Client: One methionine stands out in this site, a long, flexible, greasy side chain on a strand in the middle of the contact area. The target is a polyketide cyclase / dehydrase and lipid transport protein from Actinomycetes, perhaps one domain of it, and the binder is a 64-residue minibinder.
Target: MAHVDVSQEIGANQEDTWKVFSDLNSFEKWLTIHDKWYGEPPTDLTVGSTFTEQATIMGMSNKIDWVVEEFNAPSNMKISGKGLAGAQITFDLSVDPVSDTTSTASIVADFTGQMVVGAIGAAIERASDKECKASLEKLNELVS
Starting binder: LTKAQVRAKDAEIKRDYRIAMANYRRLSKSSDPAYREYAQMMKPGIIKQNAERIAEWKAELARQ

Folding the sequences together gives this model.
């Protein structure tokens, strides 16, 4: 199992941050693991929406078929998916209000599966923690 | 679909597989054994996913 829980203060309020954070077409601008979407991603998300991403995890491209499990604008979106080699992945993207001009963006990610154990699990966790932190930094630069 | 769109999709699928296999080869030589083992675990999935992608694309073209 691998678990990532990272947060960063964002120089934009909750709603302005959320509009970017939840916009799948913006991922290419801030999400460091994001390579591309297969086809056109949906723009009006709800629970049950699906979309397919190519993402780089530990230096390897993964095709991930995502399903939206939770969608509570402007607070959080949780997506779940299957990666290669039977890996199960969840991402919970959330924004908490702080002030009229600031917010806190958070990424909580869980990786499970038979391969996500021991040294591989630890490496996935370290690599994903680094990528999520870098991604939130880029998100802050994009929206502030 | 236009002929140019078909060629572009064919090229995209080939390029994506070439990049995936290049990454596999690079990680297989990593100084970190966790990355080497990860690459070996991922290799069958990369091959299978490429084959499935080709089959799905051919099926889509057959419906044109």
């Amino acid at each position: 199992m691998a678990h990532v829980d990272v947060s960063q203060e964002i120089g934009a309020n909750q709603e302005d941050t959320w509009k970017v954070f939840s916009d799948l077409n913006s991922f290419e601008k801030w999400l460091t693991i994001h390579d591309k979407w297969y086809g056109e991603p949906p723009t009006d998300l709800t629970v049950g929406s699906t979309f397919t991403e190519q993402a780089t995890i530990m230096g390897m491209s993964n095709k991930i078929d995502w399903v939206v499990e939770e969608f509570n604008a402007p607070s959080n979106m949780k997506i779940s998916g299957k990666g290669l080699a039977g890996a199960q992945i969840t991402f919970d993207l959330s924004v908490d209000p702080v002030s009229d001009t600031t917010s806190t963006a958070s990424i909580v990610a869980d990786f499970t599966g038979q391969m996500v154990v021991g040294a591989i699990g630890a490496a996935i966790e370290r690599a994903s923690d680094k990528e999520c932190k870098a991604s939130l930094e880029k998100l802050n630069e994009l929206v502030s | 679909l236009t002929k140019a769109q078909v060629r572009a999709k064919d090229a995209e699928i080939k390029r994506d597989y070439r990049i995936a296999m290049a990454n596999y080869r690079r990680l297989s030589k990593s100084s970190d054994p966790a990355y080497r083992e990860y690459a070996q675990m991922m290799k069958p999935g990369i091959i299978k996913q490429n084959a499935e992608r080709i089959a799905e694309w051919k099926a889509e073209l057959a419906r044109q």
What surrounds that methionine?

Consultant: It is M60 of the target. Near it lie the target's M58, L84, M115 and I120, also greasy, while K36 and R126 bring positive charge. The binder covers this surface with two helices. Structures and outcomes alike are computed by a prediction model, and no experiment confirms them.

Client: Start with N23V. N23 is on the binder's first helix, near the target's G59, M60 and S61. What does valine do there?

Consultant: It is predicted to be severely damaging, so the starting design remains the best design so far. Asparagine makes only light contact here, and with valine the model finds no reliable placement for the binder. Losing a polar group beside S61 may matter, but such light contacts don't explain so large a drop.

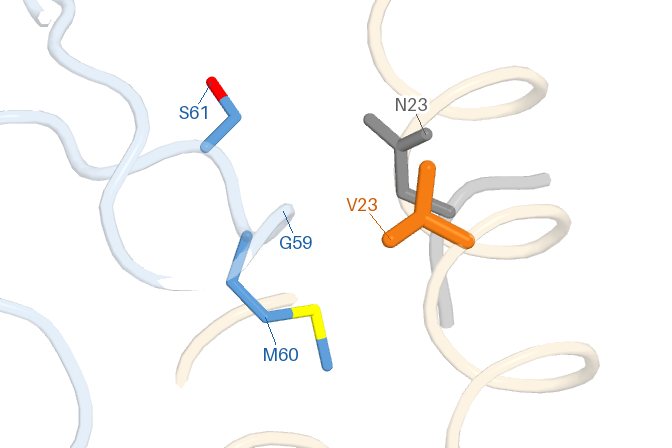
N23V beside target residues G59, M60 and S61, with the old side chain in gray, the new one in orange and the target's residues in blue. Here and below, any dashes link polar atoms that lie close in one sampled model; only those that persist from model to model count as bonds in the text.

Client: And N23F/Y24W/A34V? Y24 is next door, grazing M60, and A34 is on the second helix against the target's A119.

Consultant: This candidate comes out far behind in the prediction and is dropped. No dependable interface remains to compare. All three mutations add bulk, which may crowd the surface, but the result can't be assigned to any one of them.

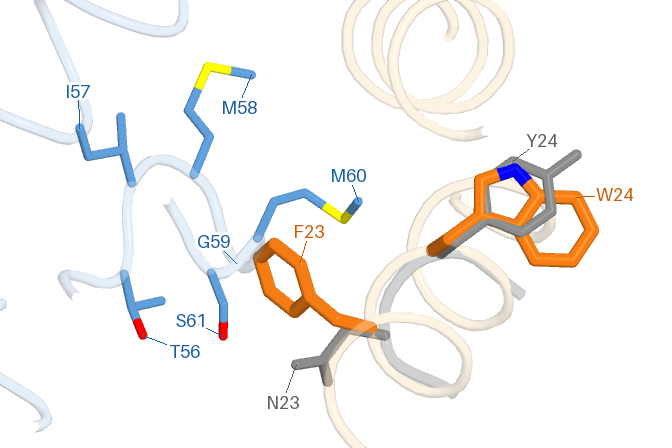
N23F and Y24W, laid onto the earlier design's pose, near target residues T56 to S61.

Client: Next, M41F alone. M41 is on the second helix and rests on the target's M115.

Consultant: Predicted affinity is essentially unchanged, so the mutation is tolerated but not carried forward. Phenylalanine still covers M115 and also reaches A85. One greasy side chain replaces another, which probably explains the small effect.

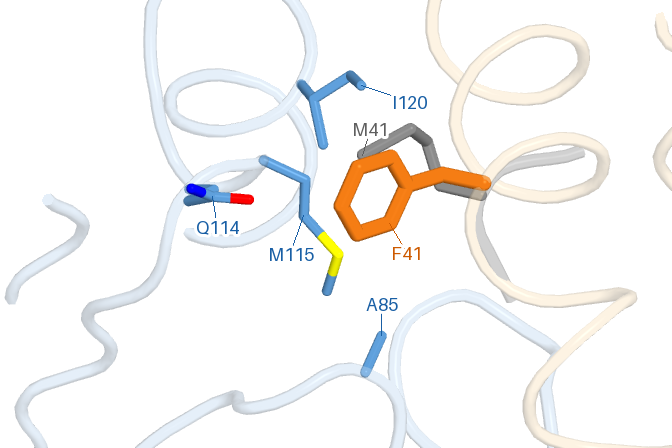
M41F near target residues A85, Q114, M115 and I120.

Client: Then Y38I/M42Q/G45I, all on the second helix. The binder's Y38 touches M58, M60, M115 and I120 and hydrogen-bonds to the backbone of I57. M42 covers M60, L84 and M115, and G45 grazes L84.

Consultant: Together they are predicted to weaken binding greatly, and the starting design stays in place. I38 keeps much of the greasy contact and adds I124, but has no hydroxyl to replace the hydrogen bond to I57. Q42 gains hydrogen bonds around S61, N62 and A85 while giving up L84 and M115, and I45 now meets A85. Lost greasy cover and the lost tyrosine hydroxyl are plausible causes, not separable here.

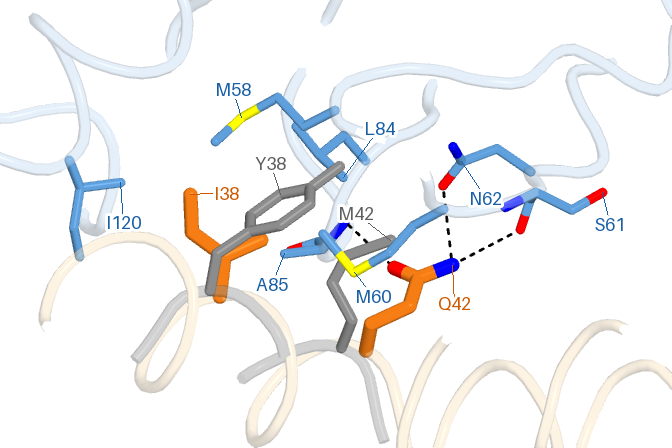
Y38I and M42Q near target residues M58, M60, S61, N62, L84, A85 and I120.

Client: What about L27F/A34M/E37V? L27 is on the first helix against G59 and M60; E37 is on the second, against I120.

Consultant: Predicted affinity is much lower, and nothing is kept. The model loses confidence in where the binder sits. Larger side chains at 27 and 34 may not fit, though the three changes can't be told apart.

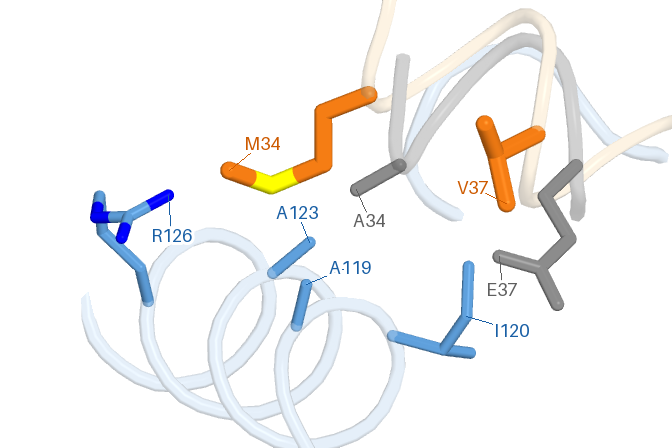
A34M and E37V near target residues A119, I120, A123 and R126.

Client: D16L/N23L/Y35S? D16, on the first helix, forms a salt bridge with the target's K36, and Y35, on the second, covers M58.

Consultant: The candidate falls far behind in the prediction and is set aside. Leucine at 16 can't pair with K36, and serine at 35 offers little cover for M58. Either loss could contribute, as could N23L.

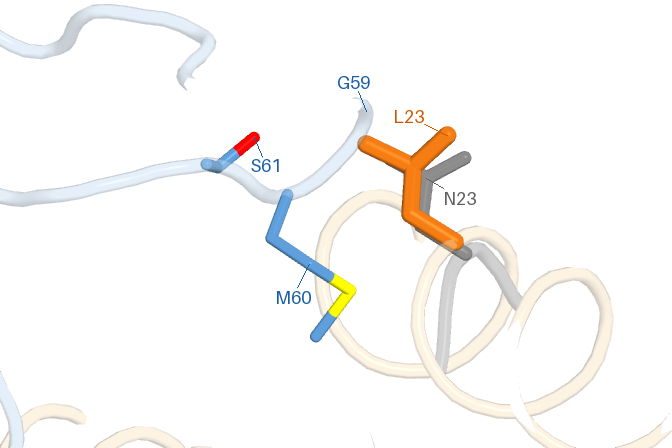
N23L, laid onto the earlier design's pose, near target residues G59, M60 and S61.

Client: A34W on its own puts the largest side chain where alanine meets A119.

Consultant: It is predicted to be highly damaging, and the alanine stays. With only one mutation, the drop belongs to tryptophan itself. Its bulk is probably too much for a place where a small side chain sits close to the target's helix.

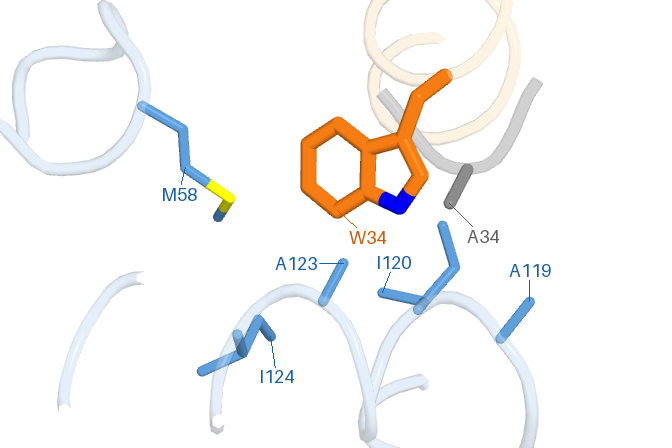
A34W near target residues M58, A119, I120, A123 and I124.

Client: Now E12Y/L27A/R53K. E12 forms a salt bridge with K36 from the first helix. R53, on the second, lies near K36 and against the target's own Y38.

Consultant: Binding is predicted to weaken clearly, though less drastically than with most candidates so far, and the set is not adopted. Y12 has only a hydrogen bond to K36, A27 no longer reaches G59, and K53 hardly meets the target's Y38. Hydrogen bonds from the binder's R26 and Y38 to the target's backbone also disappear, while N23 gains one to S61. The smaller side chain at 27 and the missing charge at 12 are likely contributors, with their shares unknown.

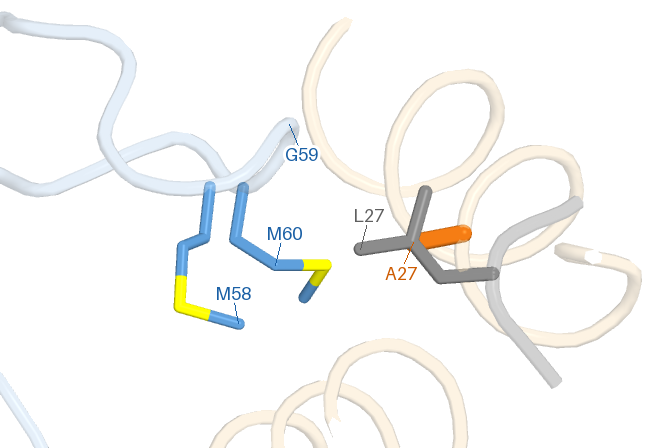
L27A near target residues M58, G59 and M60.

Client: N23E/A34E/Y38L puts acids at two positions and removes the binder's central tyrosine.

Consultant: This one is predicted to be strongly damaging, so the best design so far doesn't change. Leucine is greasy but can't replace the tyrosine's hydrogen bond to I57. That may matter, yet either glutamate could also be responsible.

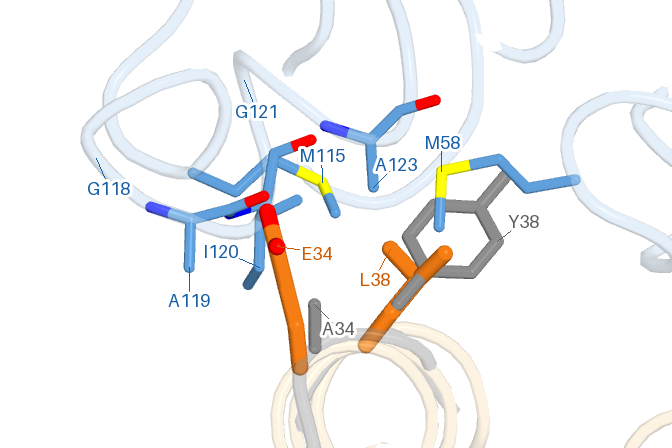
Y38L and A34E, laid onto the earlier design's pose, near target residues M58, M115, G118 to G121 and A123.

Client: Y38P, alone?

Consultant: Predicted affinity decreases sharply, and tyrosine is retained. Proline removes the aromatic ring and hydroxyl, and it also disrupts helices. The result shows that proline fails here, not which of those losses weighs most.

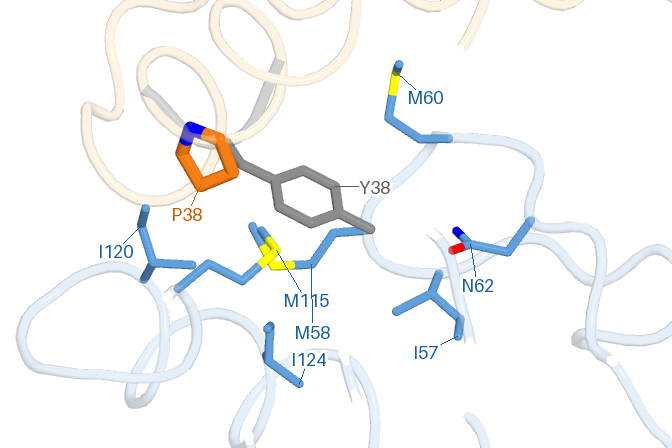
Y38P, laid onto the earlier design's pose, near target residues I57, M58, M60, N62, M115, I120 and I124.

Client: Y24F/Y35I/Q49G? Q49 is on the second helix, against K63 and L84.

Consultant: The three come out far behind in the prediction and are discarded. Glycine gives up the side chain that covers K63 and L84, and isoleucine gives up the ring against M58. Either could hurt, but the test doesn't isolate them.

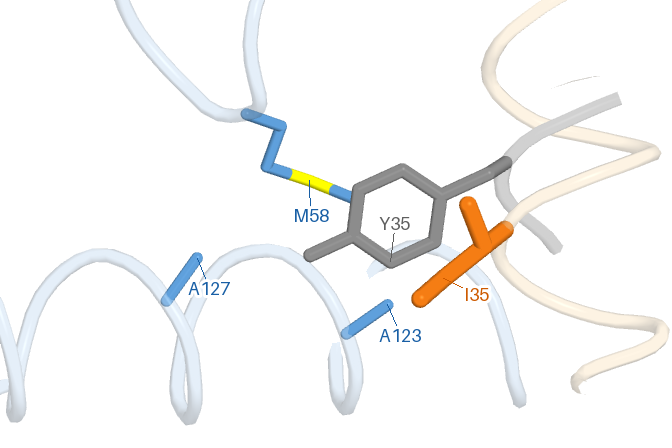
Y35I near target residues M58, A123 and A127.

Client: Y35W keeps an aromatic ring over M58.

Consultant: Even so, it is predicted to be severely damaging, and Y35 stays. This is a single mutation, so an aromatic ring alone is evidently not enough. Tryptophan's extra size is a possible reason; the one listed contact, with M58, doesn't settle it.

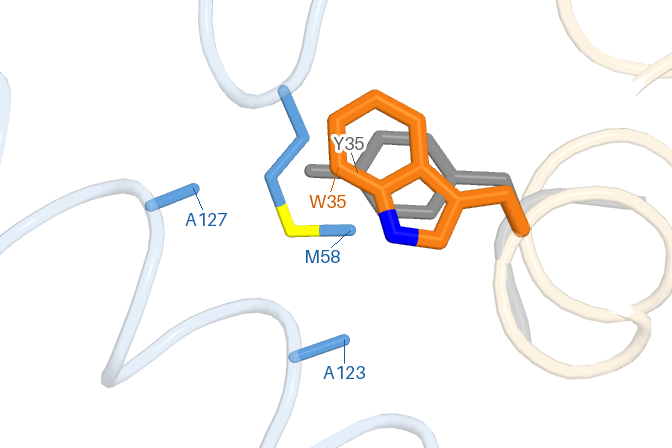
Y35W near target residues M58, A123 and A127.

Client: Y38K/Q49R/R53A moves positive charge around the second helix.

Consultant: It is predicted to weaken binding severely, and none of it is adopted. Lysine puts a charge where tyrosine meets methionines and I120, and arginine at 49 would lie near the positive K63. Both are unfavorable in principle, though their effects can't be split.

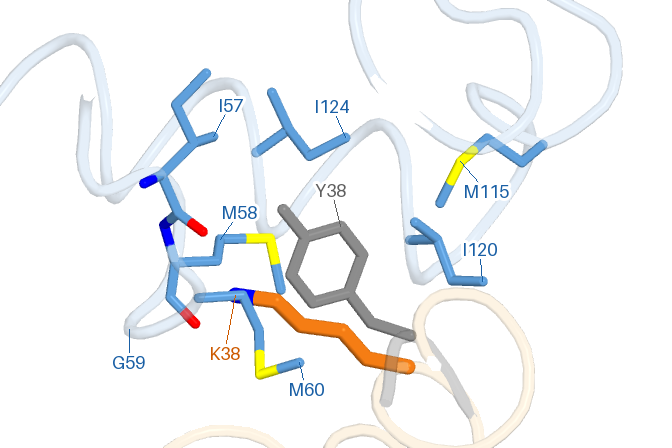
Y38K, laid onto the earlier design's pose, near target residues I57 to M60, M115, I120 and I124.

Client: A34E alone, then. Glutamate was part of an earlier trio.

Consultant: This candidate comes out ahead in the prediction and becomes the best design so far. E34 still covers A119, reaches A123 and forms a salt bridge with the target's R126. Opposite charges probably help. Elsewhere, E12 trades its salt bridge with K36 for contact with the target's Y38, to which D16 now hydrogen-bonds. The earlier trio's failure therefore can't be pinned on A34E alone.

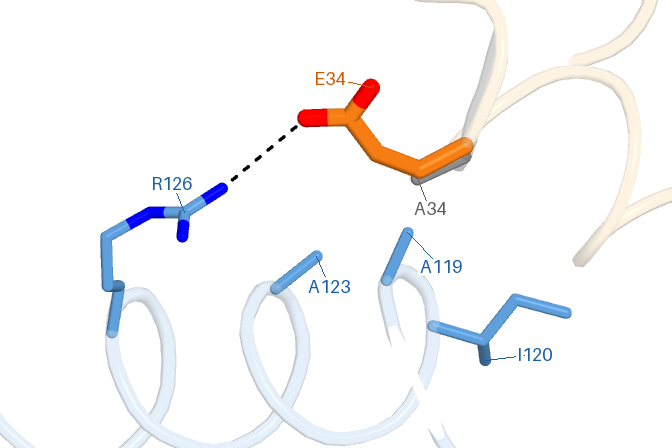
A34E near target residues A119, I120, A123 and R126.

Client: With E34 in place, A20S/E37I/R53I? A20 grazes M60 from the first helix, and R53 now lies against K63.

Consultant: Predicted affinity increases again, and all three are carried forward. I37 keeps its contact with I120, I53 removes a positive charge from beside K63, and S20 lightly touches M60 and S61. E12 regains its salt bridge with K36. Better matching of grease and charge is a reasonable inference, but the gain belongs to the set.

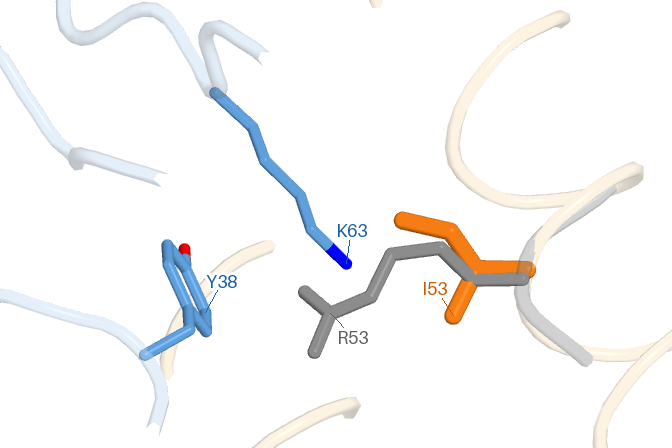
R53I near target residues Y38 and K63.

Client: E12W on this new background?

Consultant: It is predicted to be very damaging, so E12 remains. The glutamate pairs with K36 and lies against the target's Y38. Tryptophan has no negative charge to offer the lysine, which probably contributes.

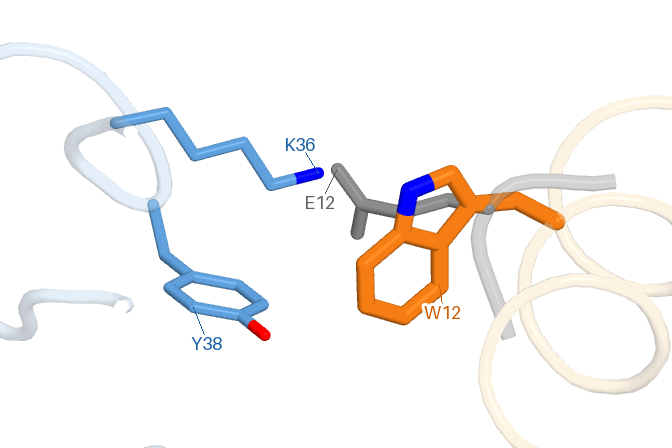
E12W near target residues K36 and Y38.

Client: E34R/Y35A/I46E? I46 is on the second helix, against M60.

Consultant: The prediction puts this candidate far behind, and the best design so far holds. E46 would set a charge against greasy M60, while A35 loses most of the cover over M58. R34 also reverses the charge near R126. Any of these could be at fault.

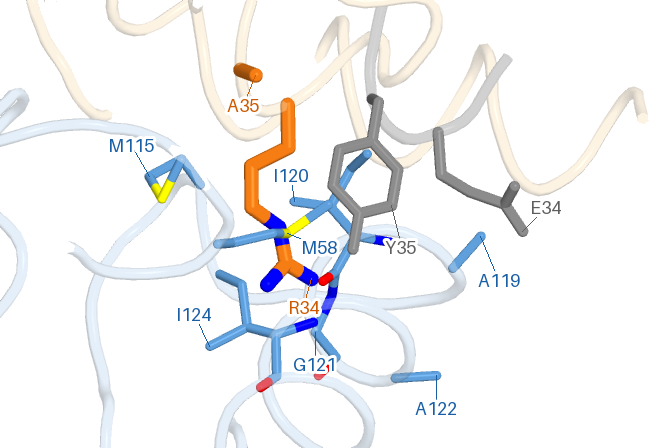
E34R and Y35A, laid onto the earlier design's pose, near target residues M58, M115, A119 to A122 and I124.

Client: R15S/Y38M/Q49E? R15 is on the first helix, close to K36 despite their like charges.

Consultant: Predicted affinity is again far lower, and the mutations are rejected. Methionine suits a greasy surface but lacks the hydroxyl that lets tyrosine hydrogen-bond to I57. That is a plausible cause, with the other two changes as confounders.

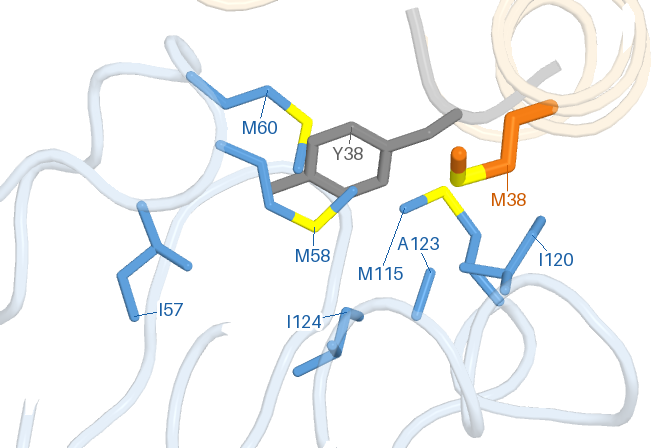
Y38M near target residues I57, M58, M60, M115, I120, A123 and I124.

Client: N23T keeps a polar side chain at 23. Does that suffice?

Consultant: No, it is predicted to be strongly damaging, and asparagine stays. In this design N23 rests on M60 and hydrogen-bonds to both the side chain and backbone of S61. Threonine is polar but has no amide group, so it may not reproduce that pairing.

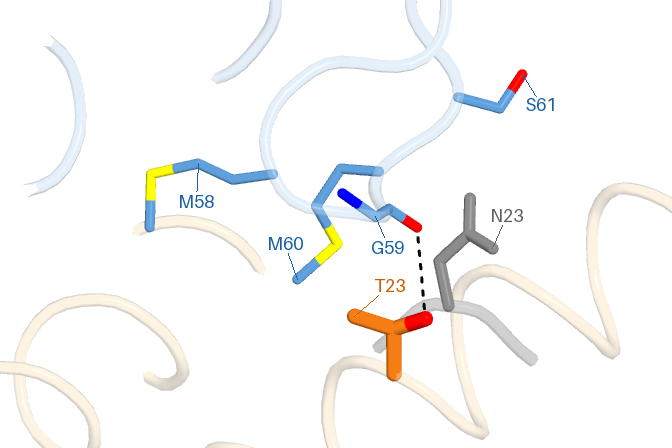
N23T near target residues M58, G59, M60 and S61.

Client: Which design is the overall best, then?

Consultant: The one carrying A20S/A34E/E37I/R53I, which is predicted to bind better than the start.
Final binder: LTKAQVRAKDAEIKRDYRISMANYRRLSKSSDPEYRIYAQMMKPGIIKQNAEIIAEWKAELARQ

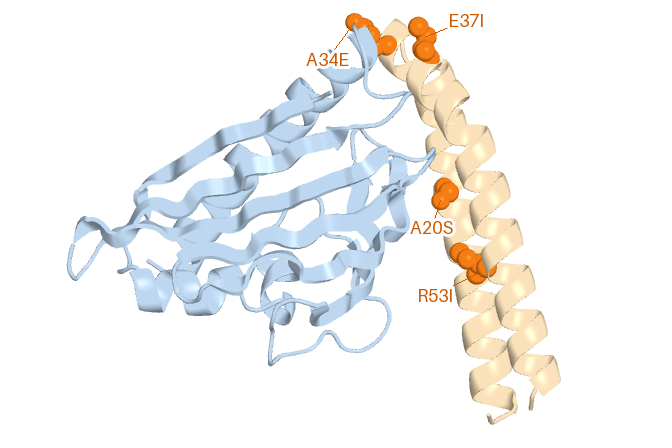
The whole final complex, with the target in pale blue, the binder in pale orange and the side chains that differ from the start as orange spheres.

Client: What does this target want from a binder?

Consultant: The predictions favor a greasy center with polar contacts placed precisely around it. On the binder's second helix, Y38 carries the middle, covering M58, M60, M115, I120 and I124 while hydrogen-bonding to I57. Every replacement tried there falls far behind, though only proline is tested alone. Y35 looks equally hard to replace: even tryptophan fails by itself. M41 is more forgiving, since phenylalanine does about as well. M42 and I46 are best kept greasy, a lesson that rests on combined changes.

On the first helix, N23 is the strictest polar position, with valine and threonine each failing alone. Acids at 12 and 16 suit K36; the evidence is firmer for E12, where tryptophan fails alone. L27 seems best left as it is, since both larger and smaller replacements appear only in losing sets.

At 34, glutamate is favored and tryptophan is not. Isoleucine at 37 and 53 belongs to a winning set, so its separate value is unproven. The things to avoid are bulk against A119, charge against the methionines, and extra positive charge near K36, K63 or R126, the last two cautions being inferences from mixed candidates.